The target is a beta-hydroxyacyl-ACP dehydratase from an unclassified Spirochaetota bacterium, a type of enzyme used in fatty acid synthesis.

Target sequence, possibly a single domain: MNELWHFLKNLTETDAHGISAETRLETGSLWFDGHFPGSPILPGIAQIAIVSDVLKEHAKRNSRDIAISGISRVRFRQFVRPGDTLQVTVTPDKHDPSVYKFRVLCNGQIACNGLMATAPRTRS

The site spans a strand running from A67 to F76, a helix bearing I45, I48 and A49, helical W5 and W31, and loops bearing H35, F36 and F79. All structures and binding outcomes here are computed predictions, not measurements.

Starting 65-residue minibinder: SEEEIEELVEFELSRLKKLFKKSGRSFDLEFDFDPDSDDDKRRLLKSLAFNPGQMRQFLYQMDLV

Predicted starting complex, target first:
């Protein structure tokens, strides 16, 4: 991942076949550029992008190449600001394990949640 | 006003759908919010703001570019 955007740490598997990782949002992150002068707030699309990196990095560590095929039921519950640490957890859906329920916690409180669908990336 | 907030939410969601149409892929992007909560709608509006570079990075990570 390009450090100018975000950087994941402590990516680990949980007992429920879930995945957990964290990232600290640095003041110089390009995600904060222009959003908003005097009141920096992490864009919602940045949180979704961070979740996708958790899934992709985990897949890569297991010698798999995945693509994101959809996101749904995304809800933002609080703002995230520079210096905040995000804990991301994703768990596979019981009925379709290619779909993951995700939660983004900011200092122990939910900032964003939703569903992220994946598919194997075809070689091109 | 609540009419203005609702119009802005619809505008921003339409803008995102147009960007995804330009990618040429069918990709569901669905946001939830409480339609009876102005706070929830305002939070969604601020969360959906971005610049072109941020959108390009997002589209790349969603495998849309």
């Amino acid at each position: 991942m390009n450090e100018l955007w975000h950087f994941l740490k402590n990516l680990t598997e949980t007992d429920a076949h879930g995945i957990s990782a964290e990232t600290r949002l640095e003041t110089g992150s390009l995600w904060f550029d222009g959003h908003f002068p005097g009141s920096p707030i992490l864009p919602g699309i940045a949180q979704i992008a961070i979740v996708s990196d958790v899934l992709k990095e985990h897949a890569k560590r297991n010698s798999r190449d995945i693509a994101i095929s959809g996101i749904s039921r995304v809800r933002f519950r609080q703002f995230v600001r520079p210096g905040d640490t995000l804990q991301v957890t994703v768990t596979p859906d019981k009925h379709d394990p290619s779909v993951y329920k995700f939660r983004v916690l900011c200092n122990g409180q939910i900032a964003c949640n939703g569903l992220m669908a994946t598919a194997p990336r075809t070689r091109s | 006003s609540e009419e203005e907030i609702e119009e802005l939410v619809e505008f921003e969601l339409s803008r995102l759908k147009k960007l995804f149409k330009k990618s040429g892929r069918s990709f569901d992007l669905e946001f939830d919010f409480d339609p009876d909560s102005d706070d929830d709608k305002r939070r969604l509006l601020k969360s959906l703001a971005f610049n072109p570079g941020q959108m390009r990075q997002f589209l790349y990570q969603m495998d849309l570019v």

Each round edits the incumbent, the best binder so far, and is judged against it.

Round 1 makes L29N in the binder's strand, where leucine packs against target I71. Predicted affinity decreases. Asparagine only grazes target R73, and neighbouring binder contacts rearrange. A polar amide is probably a poor replacement for leucine beside a nonpolar side chain.

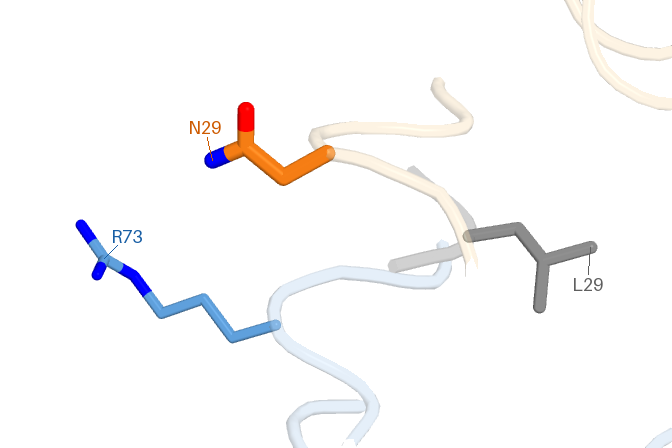
L29N near target R73, with the old side chain gray, the new one orange and target residues blue. The close-ups each come from a single predicted structure, whose polar contacts are dashed; the discussion ignores those that don't recur across predictions.

Round 2 combines F27Y+Q54W+Q61Y. Binder F27 lies on target I68, S69 and G70. In the third helix, Q54 packs on target W5 and W31, and Q61 hydrogen-bonds to target S52 and D53. The set is predicted to be deleterious. Y27 loses target I68, W54 adds target H35, P43 and I45, and Y61 reaches target H6 and W31. Broader aromatic coverage does not pay off, though no edit can be singled out.

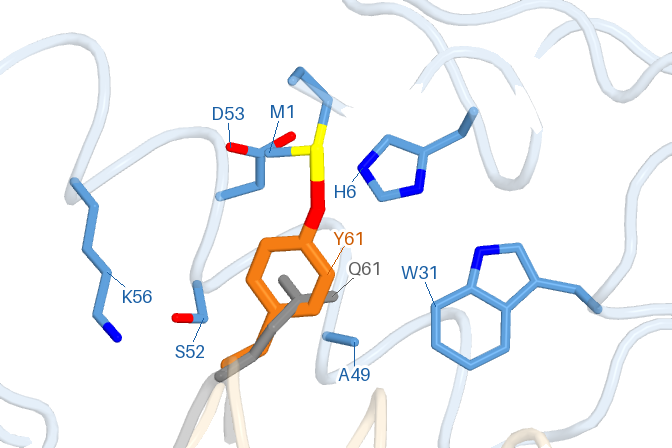
Q61Y with target H6, W31, A49, S52, D53 and K56.

Round 3 tries Q61R alone, replacing those hydrogen bonds to target S52 and D53. The edit is predicted to be neutral. Arginine forms a salt bridge with target D53 but loses the bond to target S52, plausibly an even trade.

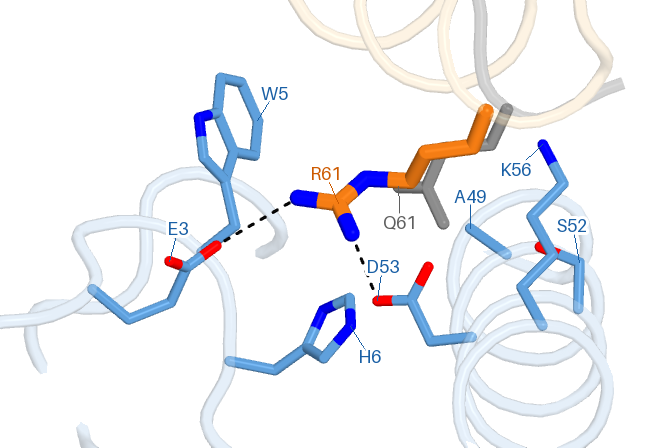
Q61R with target H6, A49, S52, D53 and K56.

Round 4 makes A49S in a binder loop, where alanine touches target F36 and its backbone bonds to target H35. Predicted affinity is essentially unchanged. Serine keeps both contacts, as expected of another small residue relying on its backbone.

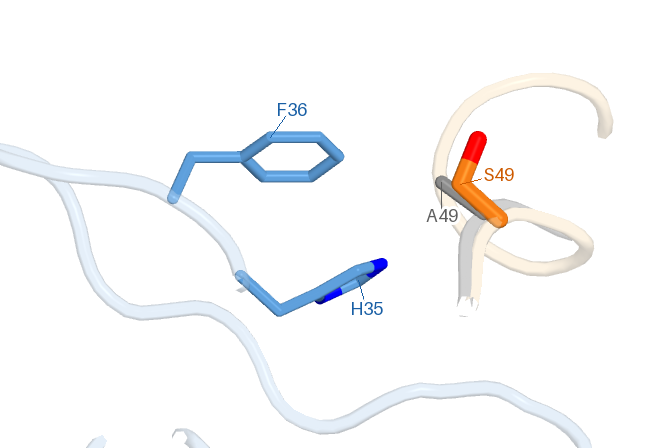
A49S with target H35 and F36.

Round 5 tests G53I in the third helix, where glycine scarcely reaches target W5. The predicted effect is neutral. Isoleucine now packs on that tryptophan, but the added contact apparently counts for little.

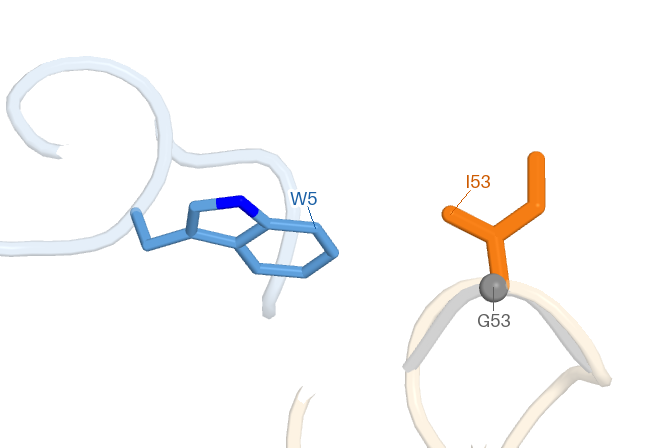
G53I with target W5.

Round 6 applies R25P+E30K+D34L. Binder R25 and D34 only brush target I68 and R75, respectively, while E30 pairs its backbone with target I71, R73 and V74. Predicted affinity decreases sharply. K30 loses that pairing and P25 has no steady contact, although L34 gains contacts along the target strand. Disturbed strand pairing, perhaps aggravated by lysine near the target's arginines, is a likely cause, but the edits are not separated.

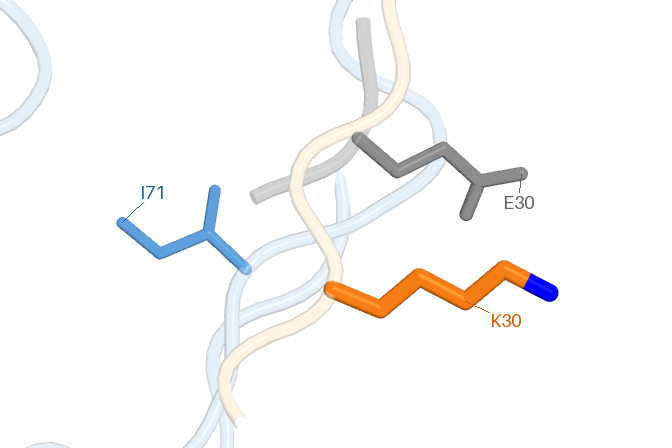
E30K with target I71, the old binder overlaid on the new pose.

Round 7 makes F31Y, at a binder loop residue resting on target I48, V74 and F76. It is predicted to be neutral. Tyrosine holds no steady contact, but binder F20 picks up target I71 and binder R25 picks up target I68 and S69, which may compensate.

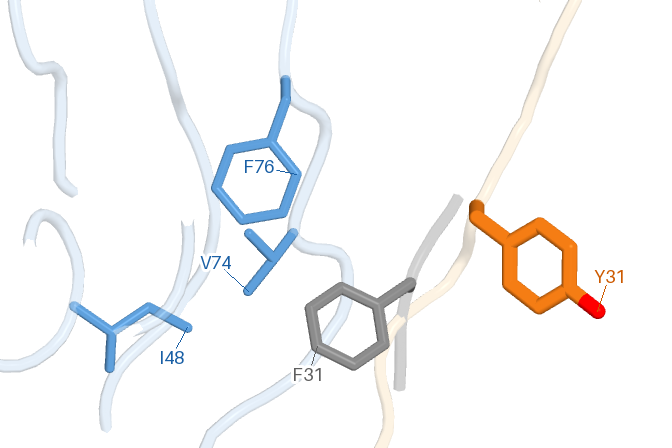
F31Y with target I48, V74 and F76.

Round 8 makes S47I in the second helix. Serine touches target F76, with a backbone bond to target G44. The edit is predicted to be beneficial and enters the incumbent. Isoleucine keeps both contacts and adds target F79, and its branched hydrocarbon probably suits the two phenyl rings better than a hydroxyl does. Binder F20 and R25 also gain the contacts seen in round 7, which brought no net improvement there.

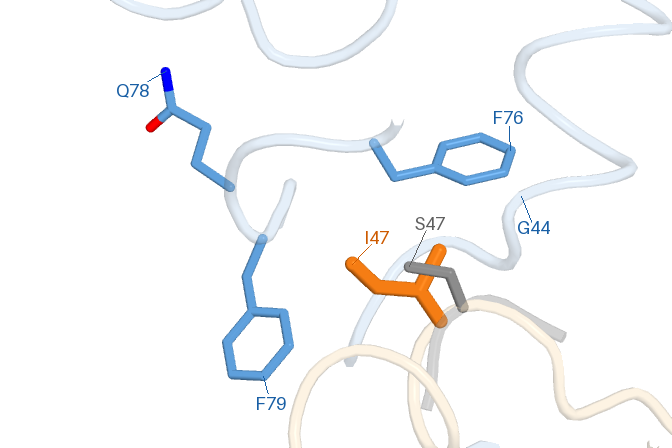
S47I with target G44, F76, Q78 and F79.

Round 9 tries F50V in the loop after that helix, where phenylalanine packs on target I45. Predicted affinity decreases. Valine still touches target I45 and adds P43, so the contacts alone do not explain the loss. The larger ring may simply bury more surface.

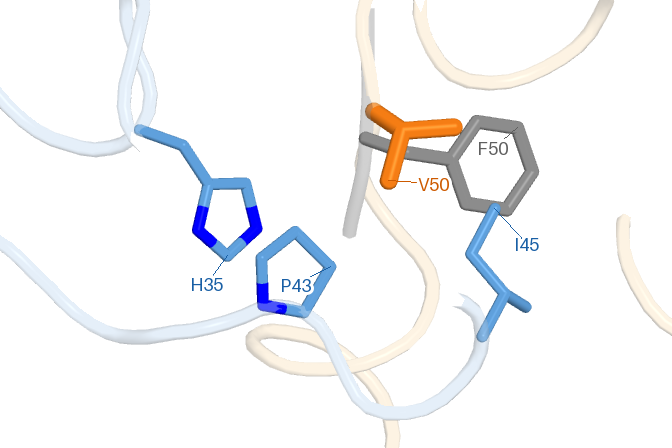
F50V with target H35, P43 and I45.

Round 10 combines D28L+D32W+D63Y. Binder D28 now pairs its backbone with target I71 and R73. D32 forms salt bridges with target R75 and R77, and D63 with target K56 and R121. The combination is predicted to be strongly deleterious. No reliable pose emerges, so new contacts cannot be read. Replacing acids with bulky uncharged residues probably sacrifices the charge match with this basic surface, though each edit's share is unknown.

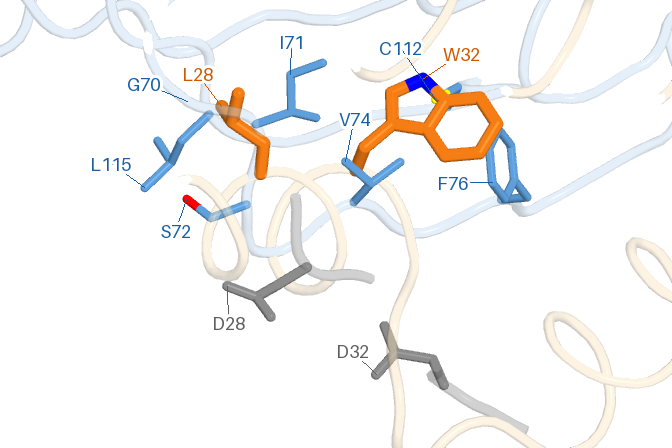
D28L and D32W placed on the earlier pose, with target G70, I71, S72, V74 and F76.

Round 11 makes L48A in the second helix, where leucine packs on target F76. Predicted affinity decreases steeply. The pose shifts, A48 meets target G44 and F79 instead, and binder K46 loses its bond to target H35. Alanine is probably too short to hold the helix in place against target F76.

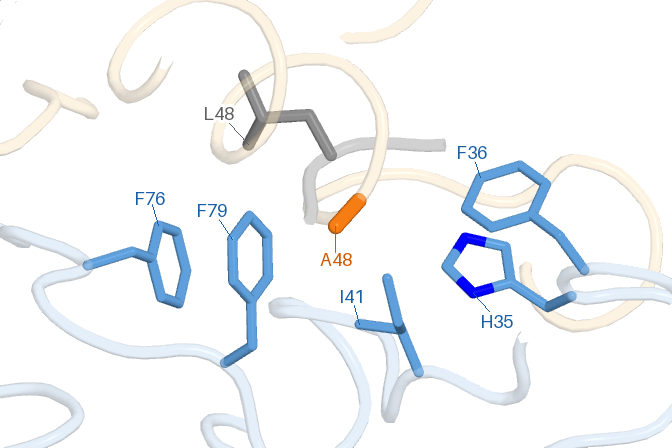
L48A with target H35, F36, I41, F76 and F79.

Round 12 applies L29V+P35G+K46M. Binder L29 now rests on target V74, and P35 has no steady contact. K46 lies against target F36, I41 and F79, its backbone bonded to target H35. Predicted affinity increases, and all three edits are carried forward. Each position keeps the same contacts, while binder L44 gains target F76 and binder D34 gains a salt bridge with target R77. Methionine may suit its nonpolar surroundings better than lysine, but the credit belongs to the set.

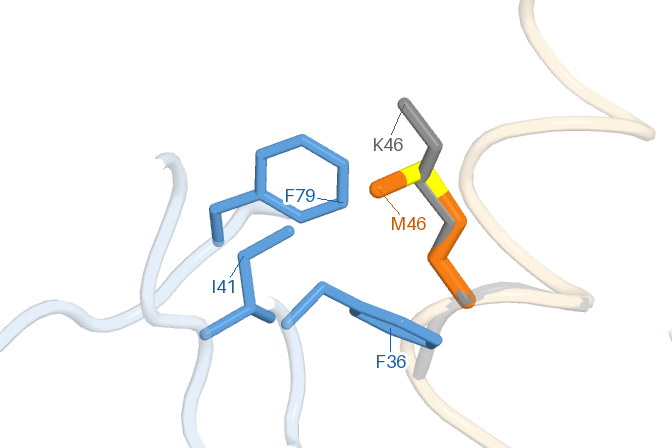
K46M with target F36, I41 and F79.

Round 13 makes F58H in the third helix, where phenylalanine packs on target I45 and I48. This is predicted to be beneficial, and the incumbent takes it. The pose shifts, with histidine packing on target W5 and W31 and hydrogen-bonding to the former. Binder L16 and F20 take over target I45. The gain plausibly comes from a compact polar ring that suits the tryptophans, together with this repacking.

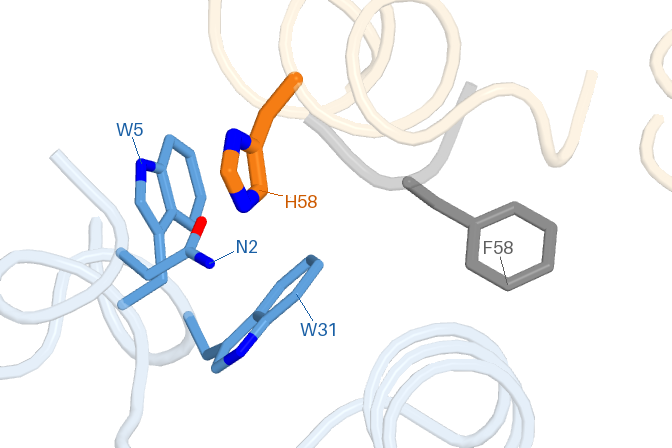
F58H with target N2, W5 and W31, the old binder overlaid on the new pose.

Round 14 tests F50S, where the ring still sits on target I45. A large decrease in affinity is predicted. Serine keeps that contact, but the pose shifts and binder M55 moves from target W5 to I45. Together with the valine result, this suggests the position needs nonpolar bulk.

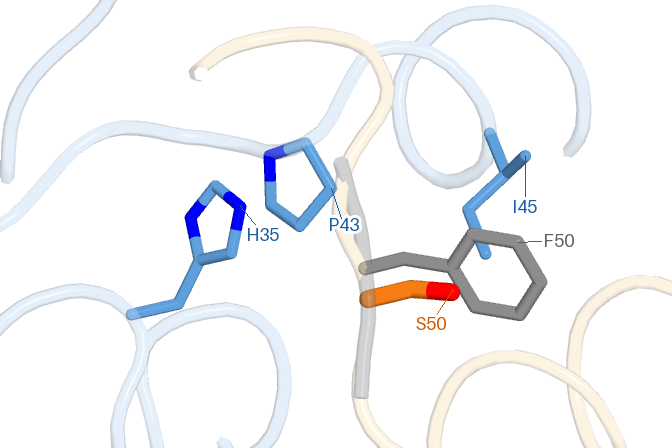
F50S with target H35, P43 and I45.

Round 15 makes M62D in the third helix. Methionine packs on target A49, with a backbone bond to target K56. The edit is predicted to be highly deleterious. Aspartate only skims target K56 and R121, and binder R25 ends up near the like charge of target K56. Nonpolar packing appears to be lost with no firm salt bridge in return.

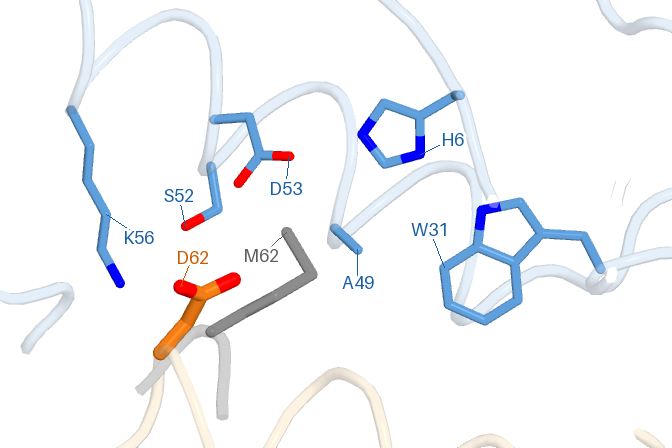
M62D with target A49, S52, D53 and K56.

Round 16 tries L64I in the binder's tail, where leucine nestles against target I48, A49 and I68. Predicted affinity decreases markedly. Isoleucine keeps target I68 but trades I48 and A49 for S52, and binder M55 loses target W5, W31 and P43. The isomers are similarly hydrophobic, so branching close to the backbone probably spoils the fit.

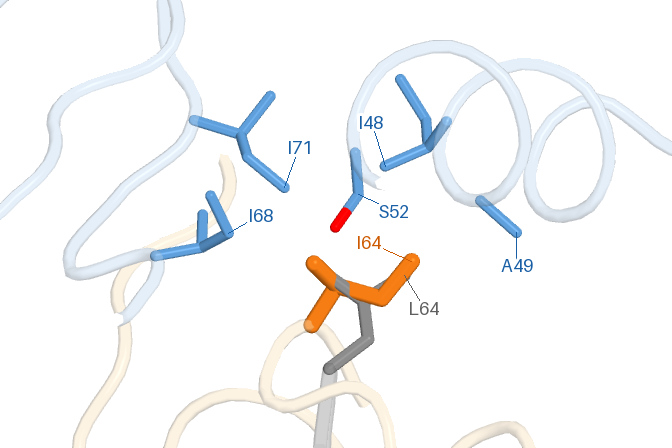
L64I with target I48, A49, S52, I68 and I71.

Round 17 combines A49S+F50S+Q57E. Binder A49 bonds through its backbone to target H35, F50 packs on target I45, and Q57 has no steady partner. The set is predicted to be strongly deleterious. S49 keeps its bond, E57 finds no partner, and S50 barely reaches target H35 and I45. F50S is the likely cause, since it is costly alone, whereas A49S is neutral on the starting design.

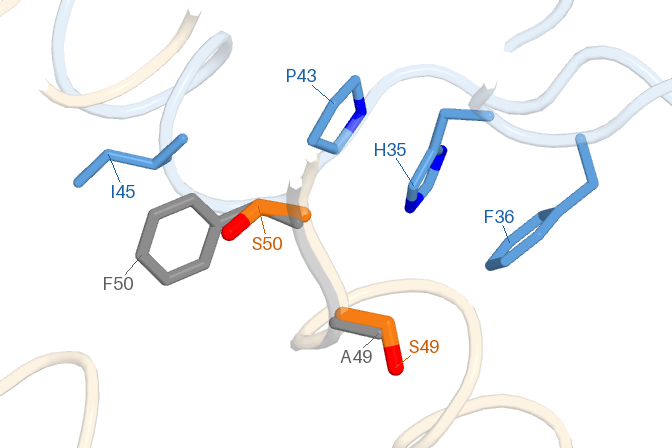
A49S and F50S with target H35, F36, P43 and I45.

Round 18 applies E30Q+Q54Y+H58W. Binder E30 forms salt bridges with target R73 and R75, Q54 touches target W5, and H58 engages target W5 and W31. Predicted affinity decreases greatly. The pose shifts, and Q30 keeps only a backbone bond to target V74. Y54 spreads onto target W31 and P43, while W58 leaves target W5 for I45 and A49. Lost charge pairing and crowding by larger rings are both plausible reasons.

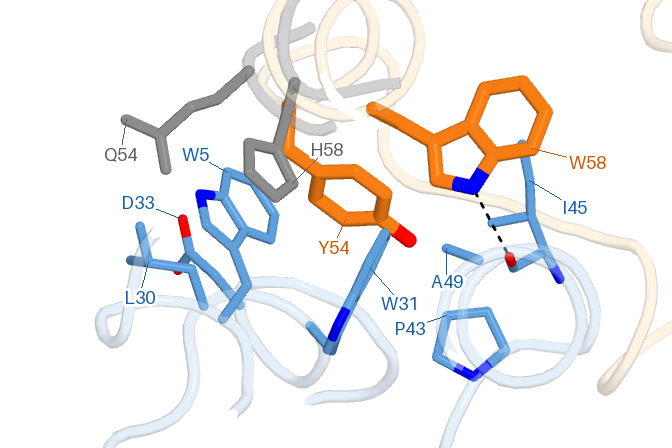
Q54Y and H58W with target W5, W31, P43, I45 and A49.

The best design overall is the round 13 incumbent, carrying L29V+P35G+K46M+S47I+F58H. Its predicted affinity is far higher than the start's, and its interface is modelled with confidence.

Final sequence: SEEEIEELVEFELSRLKKLFKKSGRSFDVEFDFDGDSDDDKRRLLMILAFNPGQMRQHLYQMDLV

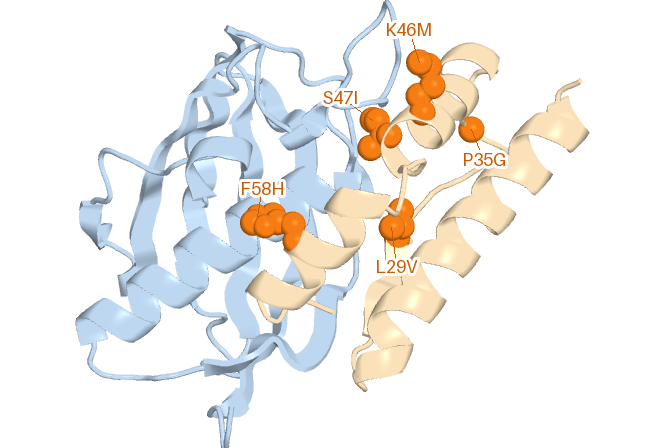
The final complex, target pale blue and binder pale orange, with changed side chains as orange spheres.

Against this target, the predictions favor a binder strand that pairs through residues 26, 28 and 30 with target I71, R73 and V74, with a nonpolar residue at 29. They favor a hydrophobic second helix, with I47 and L48 against target F76 and F79, and M46 beside target F36, although that methionine is tested only in combination. Binder F50 should keep its ring on target I45, compact H58 suits target W5 and W31, and M62 and L64 supply nonpolar packing around target A49. Acids at binder 30 and 63 complement target R73, R75 and R121, on evidence from combined edits.

The modelled losses argue against shrinking binder 48 or 50, putting asparagine at 29 or aspartate at 62, swapping L64 for isoleucine, or stripping several acids at once. Large aromatics at binder 54 appear only in losing combinations, and the substitutions made singly at 31, 49, 53 and 61 leave predicted affinity about the same.